A phenylalanine near the C-terminal end of a helix is the most distinctive residue of this site on the pyocin activator protein PrtN from Endozoicomonas. The sequence used here may represent only one domain of the protein. The binder was a 122-residue nanobody, numbered sequentially along its chain.

Target: MLYGKYKKPVINLSECCEEVLGLCYKNAREAARRCELPFPVVRTRNTRHAPYLVHIRDLARYLDSTFEDARKDFDKL

Starting nanobody: EVQLQASGGGFVQPGGSLRLSCAASGATFGLRVMGWFRQAPGKEREFVSAILVVGGSYHYYADSVKGRFTISRDNSKNTVYLQMNSLRAEDTATYYCAWLQIGYGGSREVYWGQGTQVTVSS

This is the structural model for those sequences.
């Protein structure tokens, strides 16, 4: 389970972007640059080539909230 | 646009089993909630089961089918399955699959398949 990896607190955005956002990393990185992602990301350096990193805690919070909302929407279809 | 094809319905005796499939074609994206609804003649459509596709699988069921039905997905295909065991007469209905796609901007798109008939009778 993605959320069971809390002991490894940080991953690259490239590791989750397709599954979670439906975006290739190029597009996910551009959304991150514009502060348009639905969860926080960080960089260790503010350069064009620095990877965007995601805390598993923040990703898990986003997914849990999104699933709760989607469940409510889906059940009422 | 996503198109859904539901299949696997049929005629079965009480206590029997059927497996429904819902295959998607077309552009899919982001997080997806995929699942099944059913509607018996003269009744309102009701939720049966759903699976949220992210990382592993997270799934849930209507109380009336818990322990008898199992939802699953095939990672190599855009396909969701509903294994229906211990079928009862009250499970007789048209079963519809539905997909909810969620984009990174919060966009939500819902798609419905054509129904597949499940008839449970002696």
């Amino acid at each position: 389970m993605l959320y069971g990896k809390y002991k490894k607190p940080v991953i690259n955005l490239s590791e989750c972007c397709e599954e979670v956002l439906g975006l290739c990393y190029k597009n996910a990185r551009e959304a991150a640059r514009r502060c348009e992602l639905p969860f926080p990301v960080v960089r260790t350096r503010n350069t064009r080539h620095a990877p965007y990193l995601v805390h598993i805690r923040d990703l898990a919070r986003y997914l849990d909230s999104t699933f709760e909302d989607a469940r409510k929407d889906f059940d009422k279809l | 646009e996503v198109q859904l094809q539901a299949s696997g319905g049929g005629f079965v005796q009480p206590g029997g089993s059927l497996r429904l499939s819902c295959a998607a074609s077309g552009a899919t994206f982001g997080l997806r909630v995929m699942g099944w609804f059913r509607q018996a003649p003269g009744k309102e459509r009701e939720f049966v089961s759903a699976i949220l596709v992210v990382g592993g699988s997270y799934h849930y069921y209507a109380d009336s089918v818990k322990g008898r039905f199992t939802i699953s997905r095939d990672n190599s295909k855009n396909t969701v399955y509903l294994q229906m065991n211990s079928l009862r007469a009250e499970d007789t209905a048209t079963y519809y699959c539905a997909w909810l796609q969620i984009g990174y901007g919060g966009s939500r798109e819902v798609y419905w398949g054509q129904g597949t008939q499940v008839t449970v009778s002696s």

In the starting complex, that phenylalanine, target F74, was surrounded by nanobody V33, F37, F47, A50, A98 and L100. CDR2 lay against target E19, L63 and F67, while the nanobody framework reached target R71, D75 and L77. All structures and binding effects described here were predicted by computation, and none is an experimental result. Each mutant was built on, and compared with, the best design up to that point, called the baseline.

## Mutant 1: G35V and L100F

G35 in CDR1 made only glancing contact with target F74, and L100 in CDR3 lay against target A70 and F74. Enlarging both, through G35V and L100F, was computed to be unfavorable, and the baseline was unchanged. No reliable binding arrangement emerged. The added bulk may have crowded target F74, although neither mutation was tested alone.

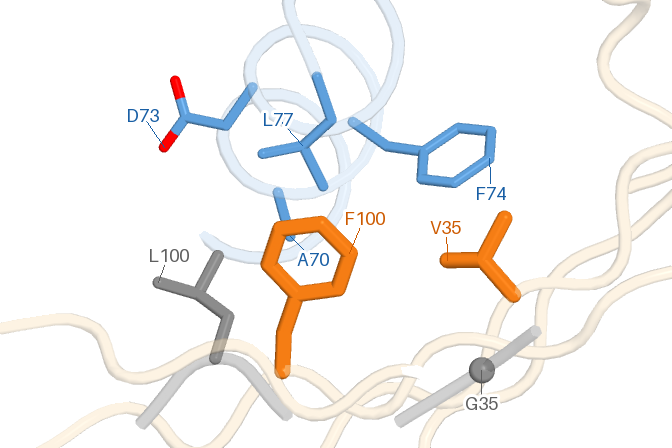
G35V and L100F near target A70, D73, F74 and L77, with old side chains in gray, new ones in orange and target residues in blue. These views use one predicted model apiece and draw its polar contacts as dashes; a bond that most other predictions lack is treated as absent in the text.

## Mutant 2: V33W

V33W put tryptophan in place of a CDR1 valine that rested on target F74. Predicted binding was weaker, and the valine was retained. The mutant could not be placed on the target with any certainty. A plausible reading is that the closely surrounded phenyl ring left room for a compact hydrophobic neighbor but not for an indole.

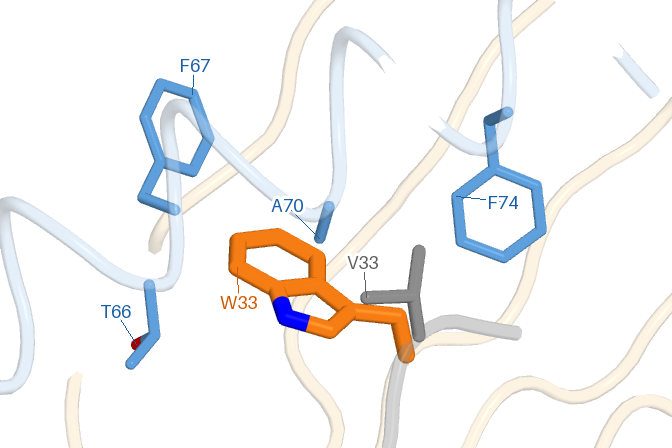
V33W with target T66, F67, A70 and F74.

## Mutant 3: G30M and L52I

G30M altered a CDR1 glycine that brushed target E19, L21 and G22, and L52I altered a CDR2 leucine in contact with target F67. The pair was predicted to destabilize the complex greatly and was discarded. No dependable structure of the complex was obtained. Methionine may have lacked space, or the β-branched isoleucine may have fitted target F67 poorly, but the two effects could not be separated.

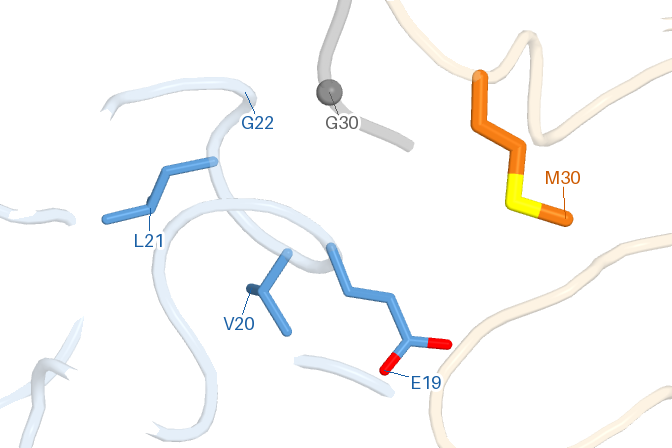
G30M near target E19, V20, L21 and G22, with the mutant overlaid on the earlier pose.

## Mutant 4: L52W and R108K

L52 contacted target F67, and R108 in CDR3 formed a salt bridge with target D73. With L52W and R108K, predicted binding was stronger, and this mutant became the baseline.

W52 spread across target T66, F67 and A70. K108 lay against target D73 and formed salt bridges with both it and target D69, two aspartates one helical turn apart. Nanobody F29 also gained contact with target G22. Broader coverage of the helix and additional charge pairing were both plausible contributors, and neither could be credited alone.

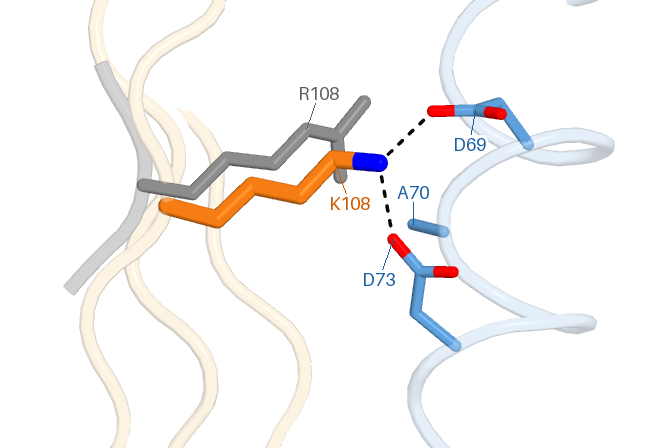
R108K with target D69, A70 and D73.

## Mutant 5: G30E and G55A

In the new baseline, G30 formed a main-chain hydrogen bond with the backbone of target E18, while G55 in CDR2 grazed target L2 and E19. G30E combined with G55A was computed to be strongly unfavorable, so both glycines stayed. The binding mode was left unresolved. Either glycine may have permitted a close approach or a loop conformation that other residues resist, and the new glutamate may also have been repelled by target E18 and E19.

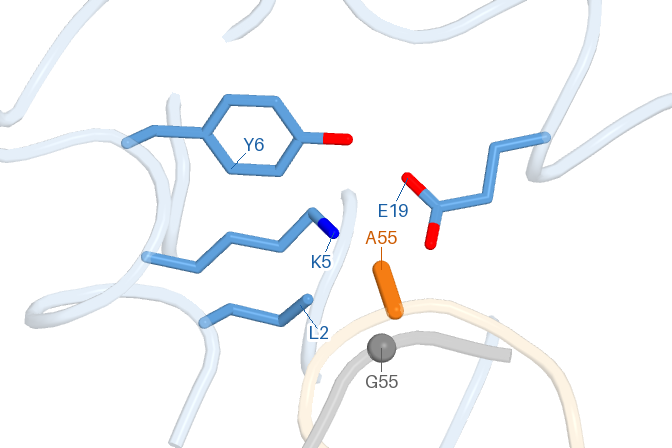
G55A with target L2, K5, Y6 and E19.

## Mutant 6: L100R

L100R introduced a positive charge where leucine had covered target A70 and F74. The mutation was predicted to destabilize the complex and was not kept.

R100 lay along target D73 and F74, without the A70 contact and without forming a salt bridge. Nanobody K108 lost its salt bridge to target D69, and nanobody Y60 lost its hydrogen bond and packing with target D75, although nanobody F37 gained contact with that aspartate. Arginine apparently traded a good nonpolar fit for a charge that disturbed the existing polar interactions.

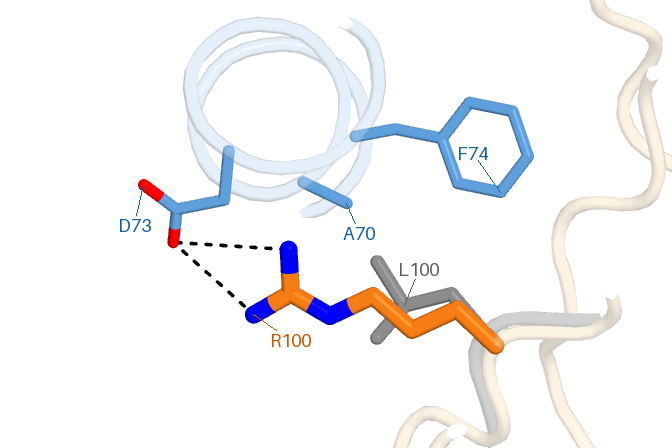
L100R with target A70, D73 and F74.

## Mutant 7: G56Y and V110E

G56 in CDR2 was in marginal contact with target M1, and V110 in CDR3 rested on target L77. Predicted binding was weaker after G56Y and V110E, and the baseline stood.

Y56 contacted target M1 and L2 and hydrogen-bonded to the M1 backbone, while E110 remained against target L77. Nanobody I102 gained contact with target A70, and nanobody Y104 reached target L37 and hydrogen-bonded to the backbone of target E36. However, the salt bridge from nanobody K108 to target D69 disappeared. That loss, or the cost of placing a carboxylate against a leucine, may have outweighed the new contacts.

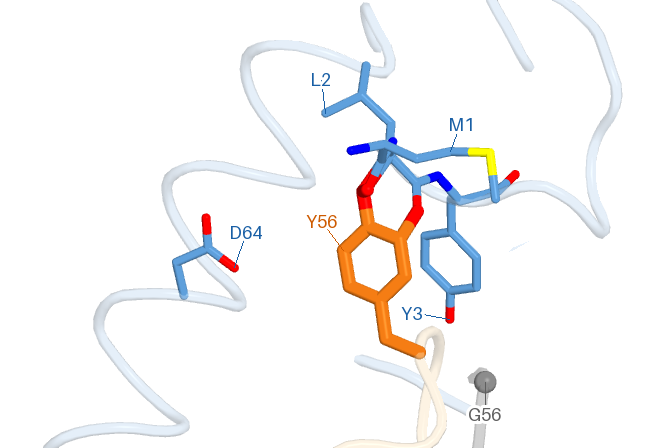
G56Y with target M1, L2, Y3 and D64.

## Mutant 8: W52F

W52F reduced the size of the aromatic side chain that spanned target T66, F67 and A70. The change was computed to be favorable and was carried into the baseline. F52 made steady contact only with target F67, so the extent of contact did not explain the result. The smaller ring may have fitted against the helix with less strain.

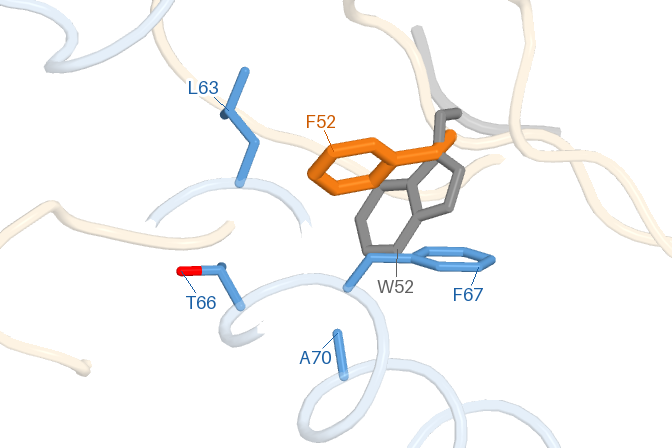
W52F with target L63, T66, F67 and A70.

## Mutant 9: Y58D and V110P

Y58 in CDR2 lay against target F67, and V110 against target L77. Y58D together with V110P gave much weaker predicted binding, and neither was adopted. The calculation did not settle on a credible complex. Aspartate removed an aromatic contact and brought negative charge near target D64, while proline may have distorted the end of CDR3. Either could have accounted for the loss.

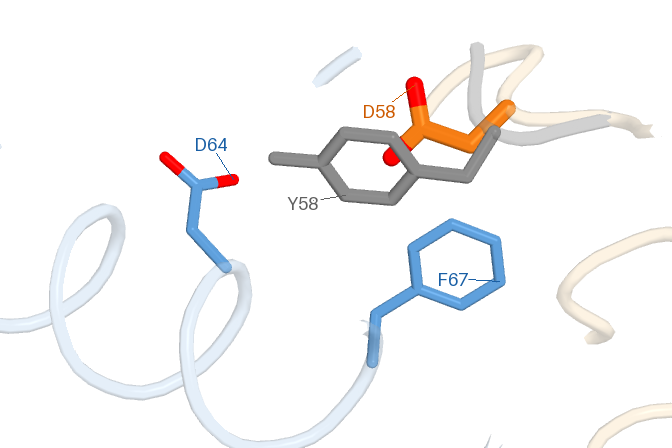
Y58D near target D64 and F67, with the mutant overlaid on the earlier pose.

## Mutant 10: V54R

V54R replaced a CDR2 valine that sat between target E19 and L63. It was predicted to destabilize the complex markedly, and valine remained in the baseline.

R54 stayed against target E19 without forming a salt bridge, and it no longer contacted target L63. In CDR1, G30 lost its backbone hydrogen bond to target E18, and L31 lost contact with target Y62. The position seemed to need a compact nonpolar group despite the nearby acid, and the long arginine probably displaced the adjacent loop.

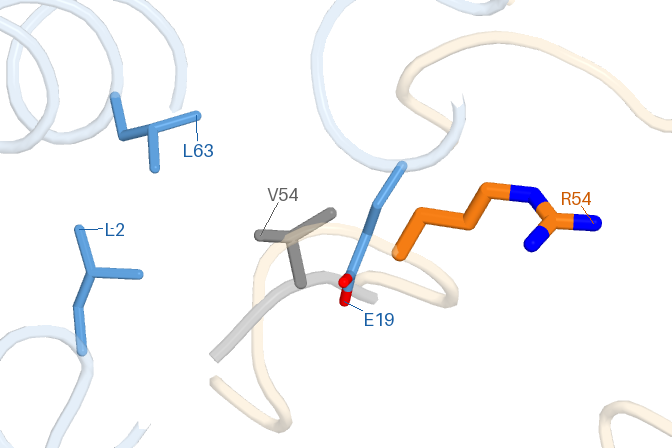
V54R with target L2, E19 and L63.

## Mutant 11: F29S and V53S

F29 in CDR1 lay against target E18, whereas V53 in CDR2 had no persistent contact with the target. The combination of F29S and V53S was predicted to stabilize the complex and became the baseline.

S29 only skimmed target E18 and G22, and S53 likewise stayed clear of the target. Nanobody Y58 gained contact with target D64. The serines may have let the loops settle differently, but the contacts offered no clear explanation and did not show which mutation mattered.

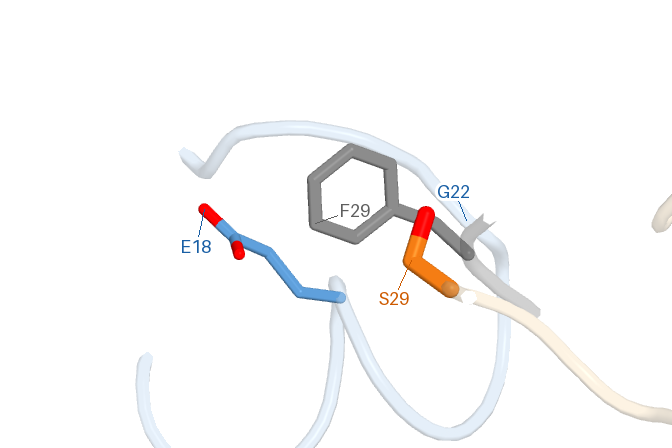
F29S with target E18 and G22.

## Mutant 12: M34V

M34V shortened a CDR1 residue at the fringe of target F74. Predicted binding was stronger, and the valine was carried forward. V34 was just as peripheral to target F74, so direct contact did not account for the gain. This position usually points into the nanobody core, where valine may have better supported the strand bearing V33.

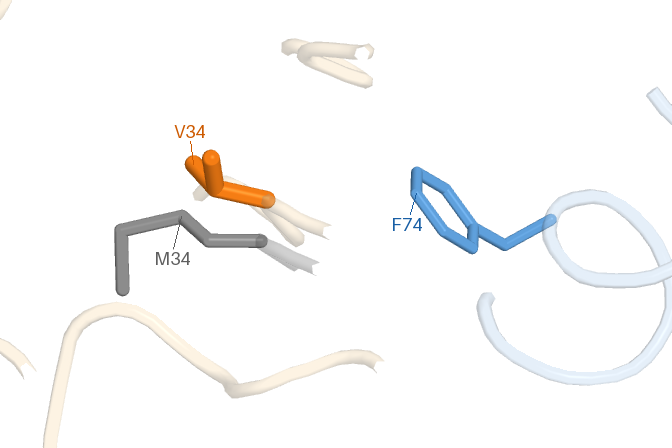
M34V with target F74.

## Mutant 13: V34A and V54S

V34 was at the edge of target F74, and V54 contacted target E19 and L63. Trimming them through V34A and V54S was computed to be highly unfavorable, and both valines were kept.

The nanobody adopted a different pose, in which A34 had no lasting target contact and S54 only grazed target E19. As with V54R, the contact with target L63 was gone, consistent with a need for nonpolar packing at nanobody position 54. Looser core packing around A34 may also have contributed.

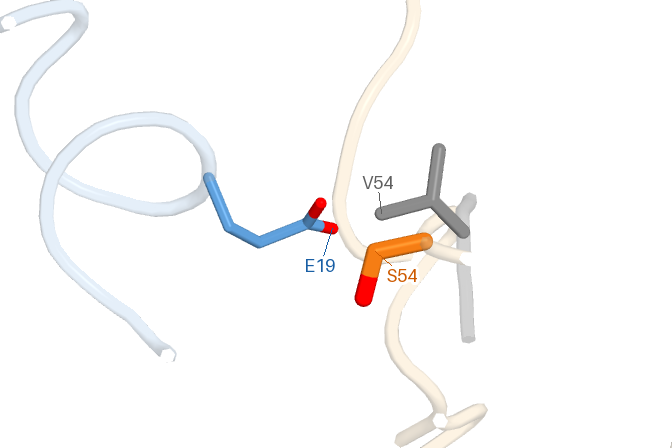
V54S near target E19, with the earlier nanobody overlaid on the mutant's pose.

## Mutant 14: F52H

By this stage, F52 contacted target L63, T66 and F67. F52H, which substituted a smaller and more polar ring, was predicted to destabilize the complex and was set aside. H52 reached only target F67, and nanobody Y60 lost contact with target D75. The imidazole was probably a poorer match than a phenyl ring for this largely nonpolar helix face.

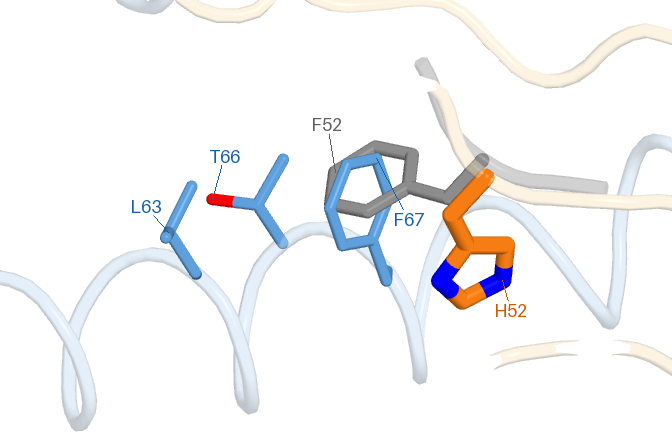
F52H with target L63, T66 and F67.

## Mutant 15: G30A

G30A added a methyl group to the residue whose backbone hydrogen-bonded with that of target E18. The mutation was computed to be unfavorable, leaving glycine in place. A30 lacked the hydrogen bond and made only light contact with target E18, E19 and G22. Even a minimal side chain appeared to hinder the close backbone approach, in line with the mutants that carried G30M or G30E.

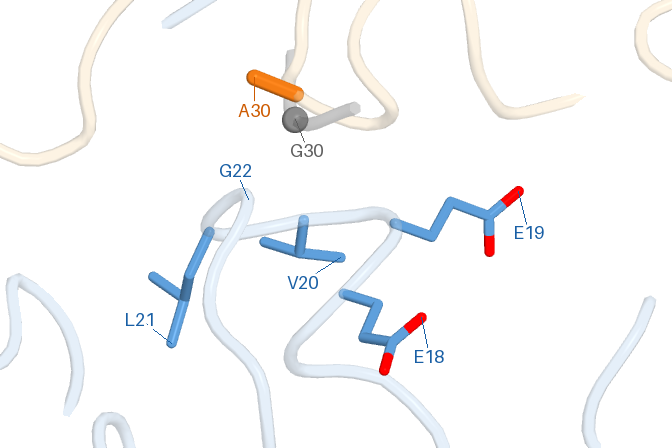
G30A with target E18, E19, V20, L21 and G22.

## Mutant 16: S57V

S57V changed a CDR2 serine that scarcely reached target M1. Predicted binding was essentially unchanged, and the baseline kept its serine. V57 made similarly faint contact with target L2, suggesting that this position lay too far toward the rim for the change to matter.

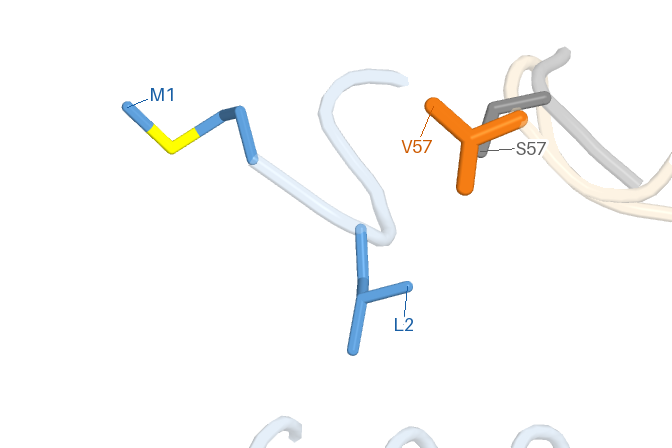
S57V with target M1 and L2.

## The final design and what the target favored

The best design was mutant 12, which differed from the start by F29S, M34V, L52F, V53S and R108K. Its predicted binding was much stronger than that of the starting nanobody, and its interface was modelled with confidence.

Final nanobody: EVQLQASGGGFVQPGGSLRLSCAASGATSGLRVVGWFRQAPGKEREFVSAIFSVGGSYHYYADSVKGRFTISRDNSKNTVYLQMNSLRAEDTATYYCAWLQIGYGGSKEVYWGQGTQVTVSS

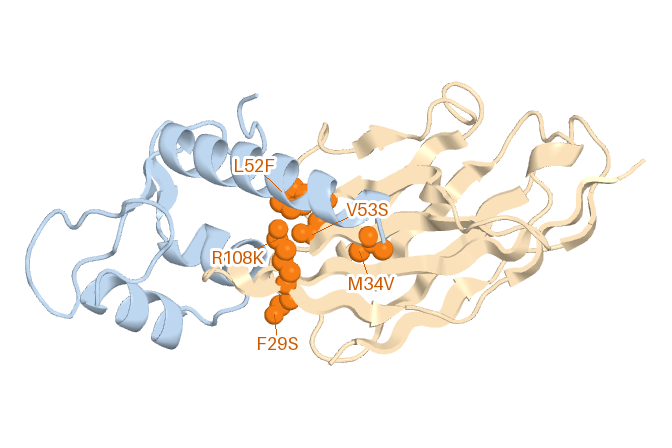
The whole final complex, with the target in pale blue, the nanobody in pale orange and the side chains that differ from the start as orange spheres.

The predictions favored a close-fitting hydrophobic enclosure for target F74, formed by nanobody V33, F37, F47, A50, A98 and L100. Beside it, target L77 was covered by nanobody F37, V110 and W112, and its backbone was hydrogen-bonded by nanobody R45. Target F67 was met by the aromatic nanobody residues F52, Y58 and Y60, with phenylalanine preferred over tryptophan and histidine at position 52. Target L63 was served by compact nonpolar groups at nanobody L31 and V54.

Polar interactions bordered this surface. Nanobody K108 paired with target D69 and D73, nanobody Y58 hydrogen-bonded to the side chain and backbone of target D64, and nanobody G30 allowed a backbone hydrogen bond to target E18. Valine was preferred over methionine at nanobody position 34, and serines at 29 and 53 were favorable as a pair.

The predictions argued against extra bulk around target F74, a side chain at nanobody position 30, and arginine in place of the nonpolar residues at nanobody positions 54 and 100, even with target acids close by. With less certainty, because these mutations came in pairs, they also disfavored serine at nanobody position 54, aspartate at 58, and glutamate or proline at 110.